User: My target is a DUF6924 domain-containing protein from Aspergillus, possibly just one domain of it: MSLIPIICTHEVSPTVITSILSTAYEASSKIDSPPSLILIMTADAAELQKYTEDSVTMPPVESLQYPFLGWDIGKIAEFLQEDASETVVDYTTFLVADEKTASDEDTLLLIYSIEDSLESIRLCASYANSQAVSVSIATTDVGELWSLADEDGVYRGGPQRPPPRKGGEAPRKQL

The starting design is a 77-residue minibinder: GEEEIKREIRALRKEAPEVKEEALGYRREIIRRGDDTSPETQYAKDMYMALLVKAFNLKMAAATLRAILRALREAAQ

How does it sit?

Model: Every structure and binding outcome here is a computational prediction, not a measurement. Binder helix 1 runs from target E86, past Y91, T92 and the strand residues Y112 and I114, to D141 and E144. Binder R10, R27 and R28 form salt bridges along the way. Helix 2 touches the target's S136 and A138, and reaches T52, E53 and T87.

User: The first mutation is K to M at position 20, in helix 1. The lysine hydrogen-bonds to target T92 and the S136 backbone, and rests against S136, I137 and A138. Would this mutant be preferred over the starting design?

Model: Yes, it is predicted to bind better. M20 gives up both hydrogen bonds but keeps the packing. Methionine probably fills this spot without the cost of stripping water from a charge. This mutant becomes the parent.

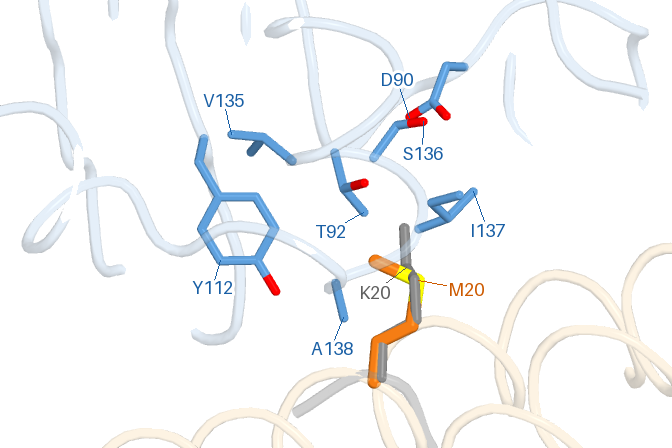
K to M at position 20 beside target T92, S136, I137 and A138, with the old side chain gray, the new one orange and target residues blue. The close-ups each come from a single predicted structure, whose polar contacts are dashed; some don't hold up in repeat predictions, and the text doesn't count them.

User: Next is V to E at position 53, in helix 2, where the valine has no lasting target contact. Does that leave affinity intact?

Model: Yes, predicted affinity is about the same. The glutamate also stays clear of the target, which likely explains the tolerance, although binder R13 loses its bond to target S2 and binder L24 leaves target Y112. The parent stays.

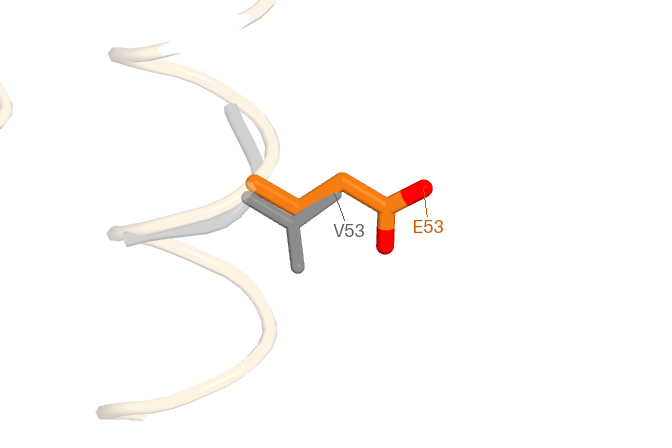
V to E at position 53, with no target residue near enough to draw.

User: Binder L52, in helix 2, rests on target A138. Does L to M at position 52 give better affinity than the parent has?

Model: No, predicted affinity is far poorer, and no reliable pose emerges. Leucine's compact, branched shape may fit against A138 in a way that flexible methionine cannot, but there are no dependable contacts to confirm that.

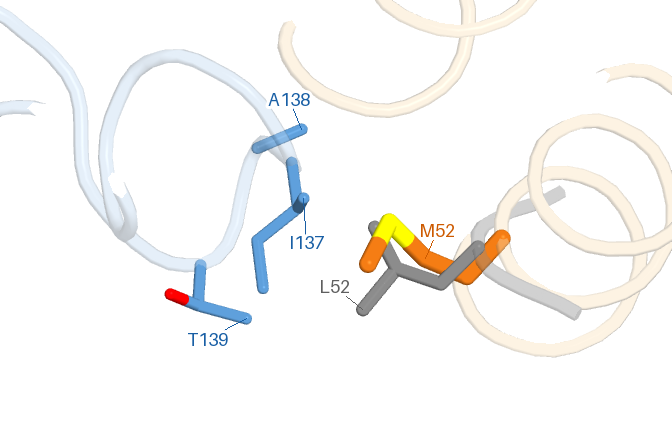
L to M at position 52, near target I137, A138 and T139.

User: In helix 1, L24 lies against target Y112, A138 and D141. True or false: L to M at position 24 would favor binding.

Model: False; it is predicted to disfavor binding. M24 keeps A138 and D141 but loses Y112, and binder I31 comes off target E144. Leucine's shape may seat this end of the helix better. The Y112 contact alone is a weak explanation, since the previous glutamate mutant loses it without penalty.

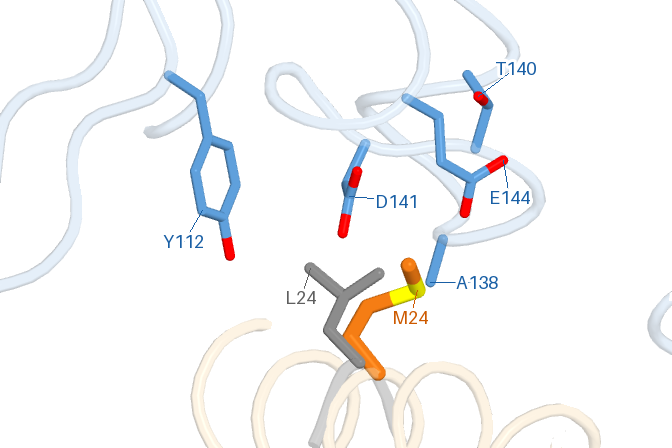
L to M at position 24, among target Y112, A138, D141 and E144.

User: What happens to binding if that same leucine changes differently, L to D at position 24?

Model: Predicted binding drops sharply, and the complex has no trustworthy pose. Aspartate would remove the nonpolar packing and put a negative charge beside target D141, a likely reason it fares worse than methionine. L24 stays.

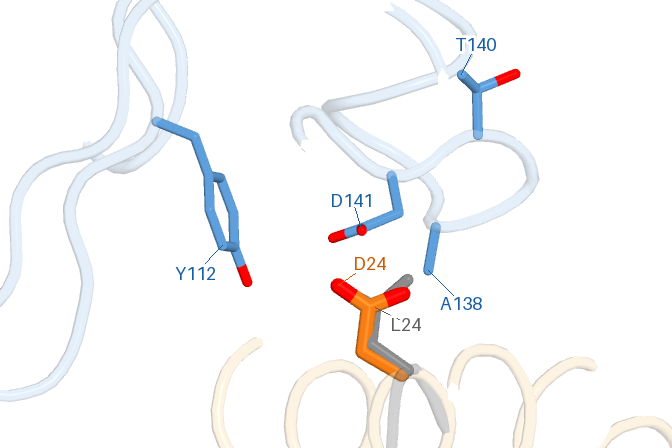
L to D at position 24, overlaid on the parent's pose near target Y112, A138 and D141.

User: R13, in helix 1, hydrogen-bonds to target S2 and the backbone of S85, T87 and V89. It also leans on S85 and Y91, and its own backbone bonds to Y91. Does R to Y at position 13 weaken or strengthen the grip?

Model: It greatly weakens the predicted grip, leaving the binder's placement uncertain. A rigid, bulky ring may not fit along this loop where the flexible arginine does.

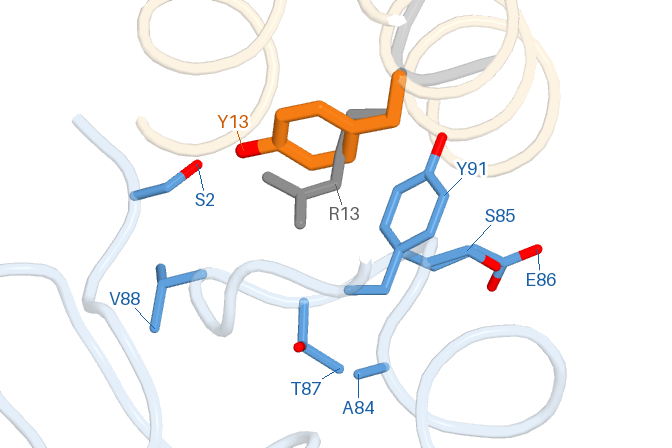
R to Y at position 13, overlaid on the parent's pose by target S2, S85, T87 and Y91.

User: Binder Y48, in helix 2, hydrogen-bonds to the backbone of target A138. Would Y to N at position 48 be preferred over the parent?

Model: No, the parent is predicted to bind better. N48 makes no persistent contact, and a new one between binder M60 and target M1 does not compensate. Asparagine can form hydrogen bonds, but is probably too short to reach A138.

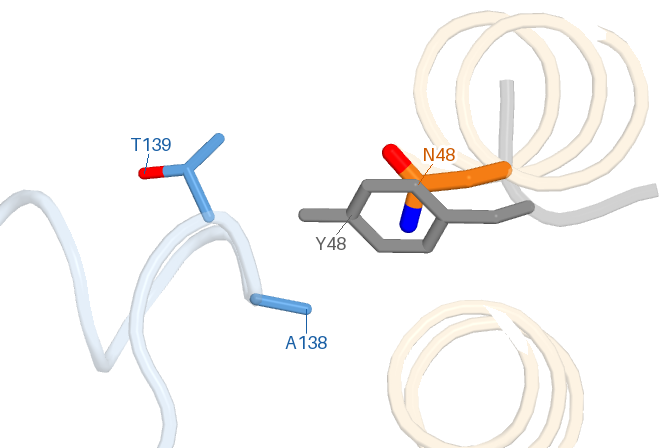
Y to N at position 48, near target A138 and T139.

User: Farther along helix 2, R70 rests on target T52 and forms a salt bridge with target E53. Does R to E at position 70 leave affinity intact?

Model: Yes, computed affinity is essentially unchanged. E70 only grazes target Y51 and T52. Binder K6, F56 and R73 gain contacts with target E86, M1 and Q49 respectively, while binder R13, P17 and L24 each lose one. The salt bridge seems dispensable, or the gains offset it. The parent keeps R70.

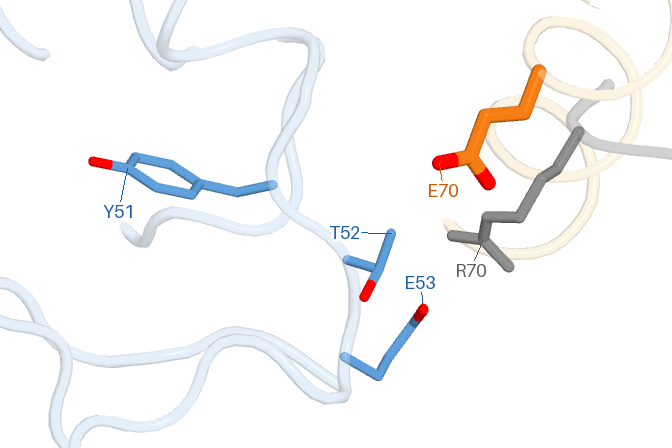
R to E at position 70, beside target Y51, T52 and E53.

User: A63, also in helix 2, just brushes target M1 and E53. Does A to H at position 63 give better affinity?

Model: No, predicted affinity is poorer. H63 presses against target E53 and hydrogen-bonds to it, while binder R13 loses its bond to target S2. The contacts do not readily explain the decline; perhaps the ring crowds a space suited to alanine.

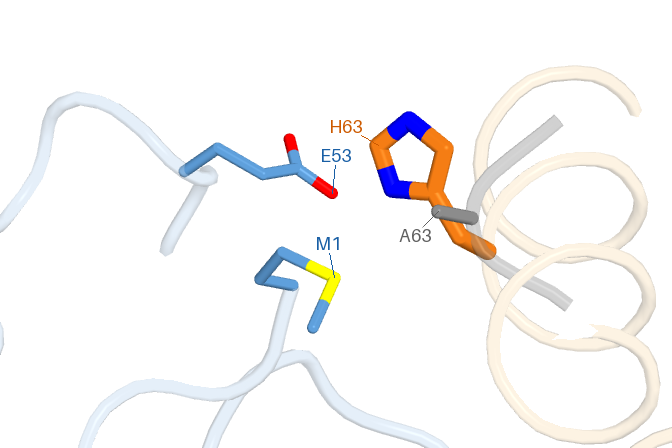
A to H at position 63, near target M1 and E53.

User: Back to the leucine resting on target A138. True or false: L to W at position 52 would favor binding.

Model: False; the prediction is weaker binding. W52 keeps A138 and hydrogen-bonds to the I137 backbone, and binder R66 gains target E86. However, binder R10, R13 and M20 lose contacts with target E86, S2 and S136 respectively. Since the smaller methionine fares worse still, shape probably matters more here than size alone.

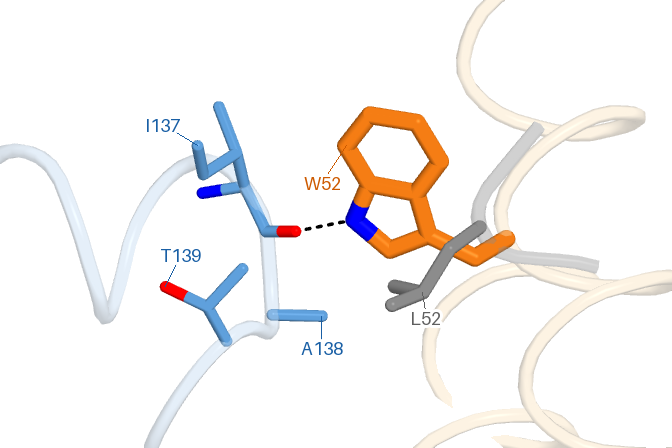
L to W at position 52, beside target I137, A138 and T139.

User: R13 still has its hydrogen bonds to target S2 and the loop around T87. What happens to binding with R to M at position 13?

Model: Predicted binding rises greatly. M13 keeps only the backbone hydrogen bond to target Y91, and binder L24 leaves target Y112, so the contacts do not explain the gain. Possibly arginine's bonds fail to repay the cost of burying its charge, while methionine is neutral and, unlike tyrosine, slim and flexible. This is the new parent, carrying M13 and M20.

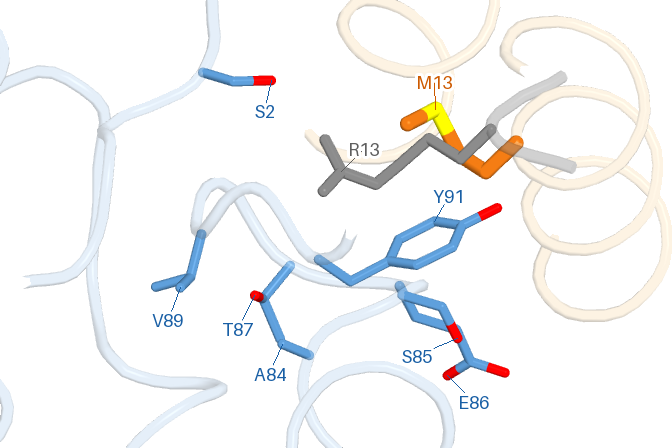
R to M at position 13, with target S2, S85, T87, V89 and Y91.

User: In this parent, M20 lies on target I137 and A138. Does going back, M to K at position 20, weaken or strengthen the grip?

Model: It weakens the modelled grip a great deal. K20 keeps the packing and regains the hydrogen bond to the S136 backbone, and binder E18 is no longer close to the like-charged target E115. Both sound helpful, yet methionine is favored in both backgrounds, suggesting that this site prefers an uncharged side chain.

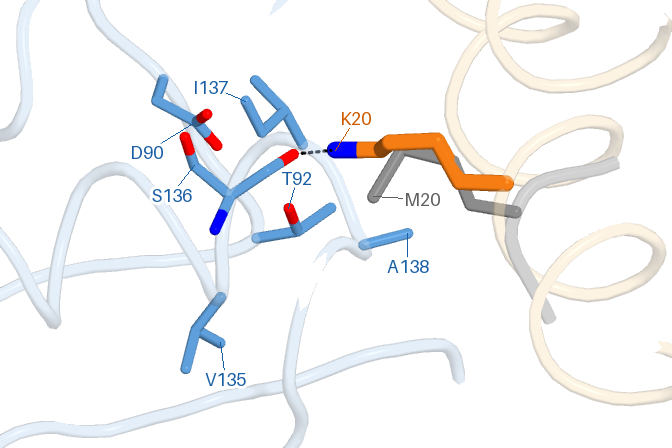
M to K at position 20, near target T92, S136, I137 and A138.

User: K6, early in helix 1, makes only glancing contact with target E86. Would K to E at position 6 be preferred?

Model: No, the parent is predicted to bind far better. The binder adopts a different pose, in which E6 has no stable target contact. Repulsion from E86 is a plausible cause, since charges act even without close packing.

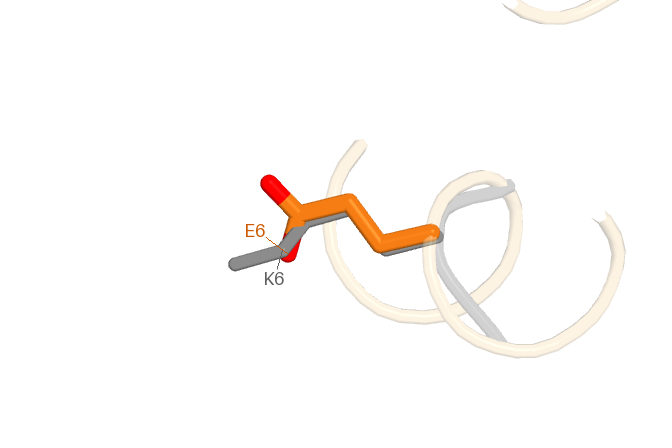
K to E at position 6, with the old binder overlaid on the new pose and no target residue near enough to draw.

User: K14, in helix 1, lightly touches target Y91. Does K to R at position 14 leave affinity intact?

Model: Yes, expected affinity holds about level. R14 skims target Q81, S85 and Y91. Keeping the charge at the edge of the interface probably changes little, and the parent retains K14.

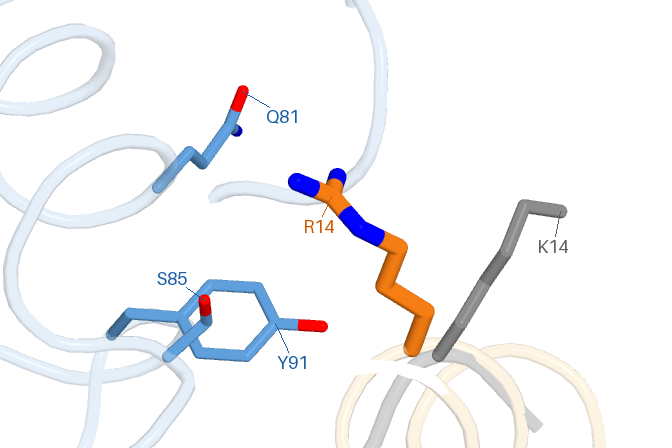
K to R at position 14, near target Q81, S85 and Y91.

User: P17, within helix 1, sits against target T92 and I114. Does P to I at position 17 give better affinity?

Model: Yes, predicted affinity is better. I17 packs against target Y91 and T92, while binder K6 settles onto target E86 and R10 onto target S85. M13 loses its backbone bond to Y91, and binder E18 is no longer near target E115. Isoleucine likely offers a useful nonpolar surface, and removing proline may make the helix more regular. I17 joins M13 and M20 in the parent.

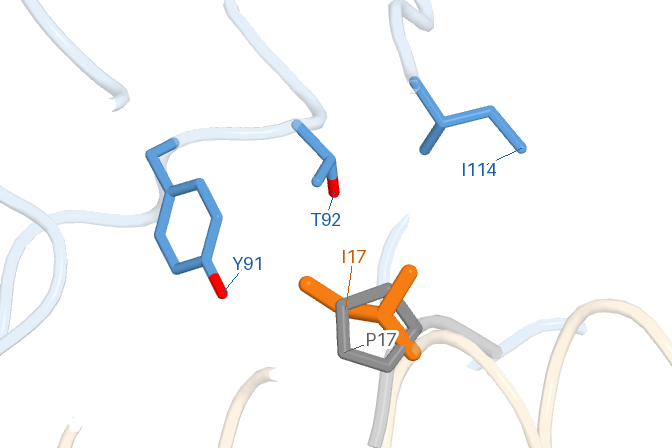
P to I at position 17, beside target Y91, T92 and I114.

User: R66, in helix 2, hydrogen-bonds to the backbone of target T87 and lies along T87 and V88. True or false: R to Y at position 66 would favor binding.

Model: False; predicted binding is much worse, with no dependable pose. Tyrosine probably cannot match arginine's reach to that backbone, and it removes a positive charge near target E53 and E86.

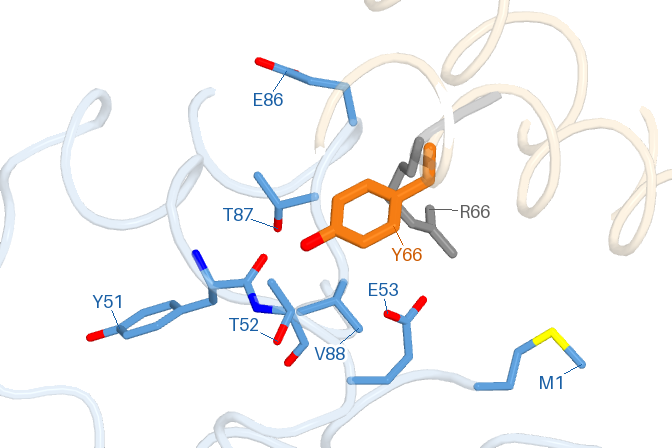
R to Y at position 66, overlaid on the parent's pose near target E53, E86, T87 and V88.

User: Which design comes out best, and what does this target want?

Model: The best combines R to M at position 13, P to I at position 17 and K to M at position 20. It has a confidently modelled interface and is predicted to bind far better than the start: GEEEIKREIRALMKEAIEVMEEALGYRREIIRRGDDTSPETQYAKDMYMALLVKAFNLKMAAATLRAILRALREAAQ

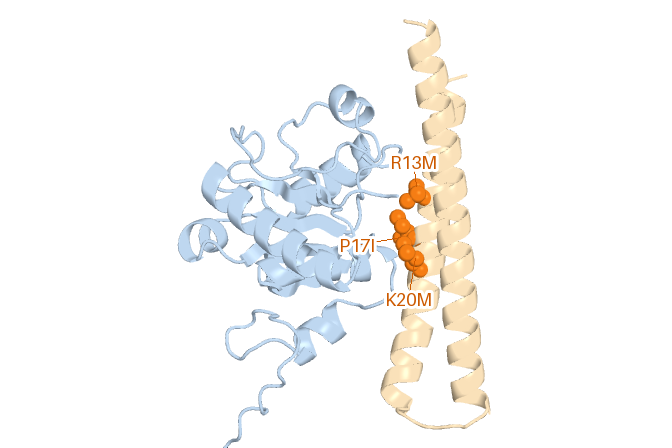
The whole final complex, with the target pale blue, the binder pale orange and the side chains that differ from the start as orange spheres.

The predictions favor a nonpolar stripe along helix 1: M13 and I17 at target Y91 and T92, M20 at I137 and A138, and L24 at A138 and D141. On helix 2, they favor leucine at 52, the reach of Y48 and R66 to the target backbone, and a small residue at 63.

Positive charges flank the stripe, with binder K6 and R10 by target E86, R27 by E144 and R28 by D141, though only K6 is tested among these. Positions 14, 53 and 70 tolerate the mutations tried.

The predictions argue against acids at 6 and 24, lysine at 20, tyrosine at 13 and 66, and swapping leucine for methionine at 24 or 52. Extra hydrogen bonds alone are a poor guide; fit and well-placed charge appear to matter more.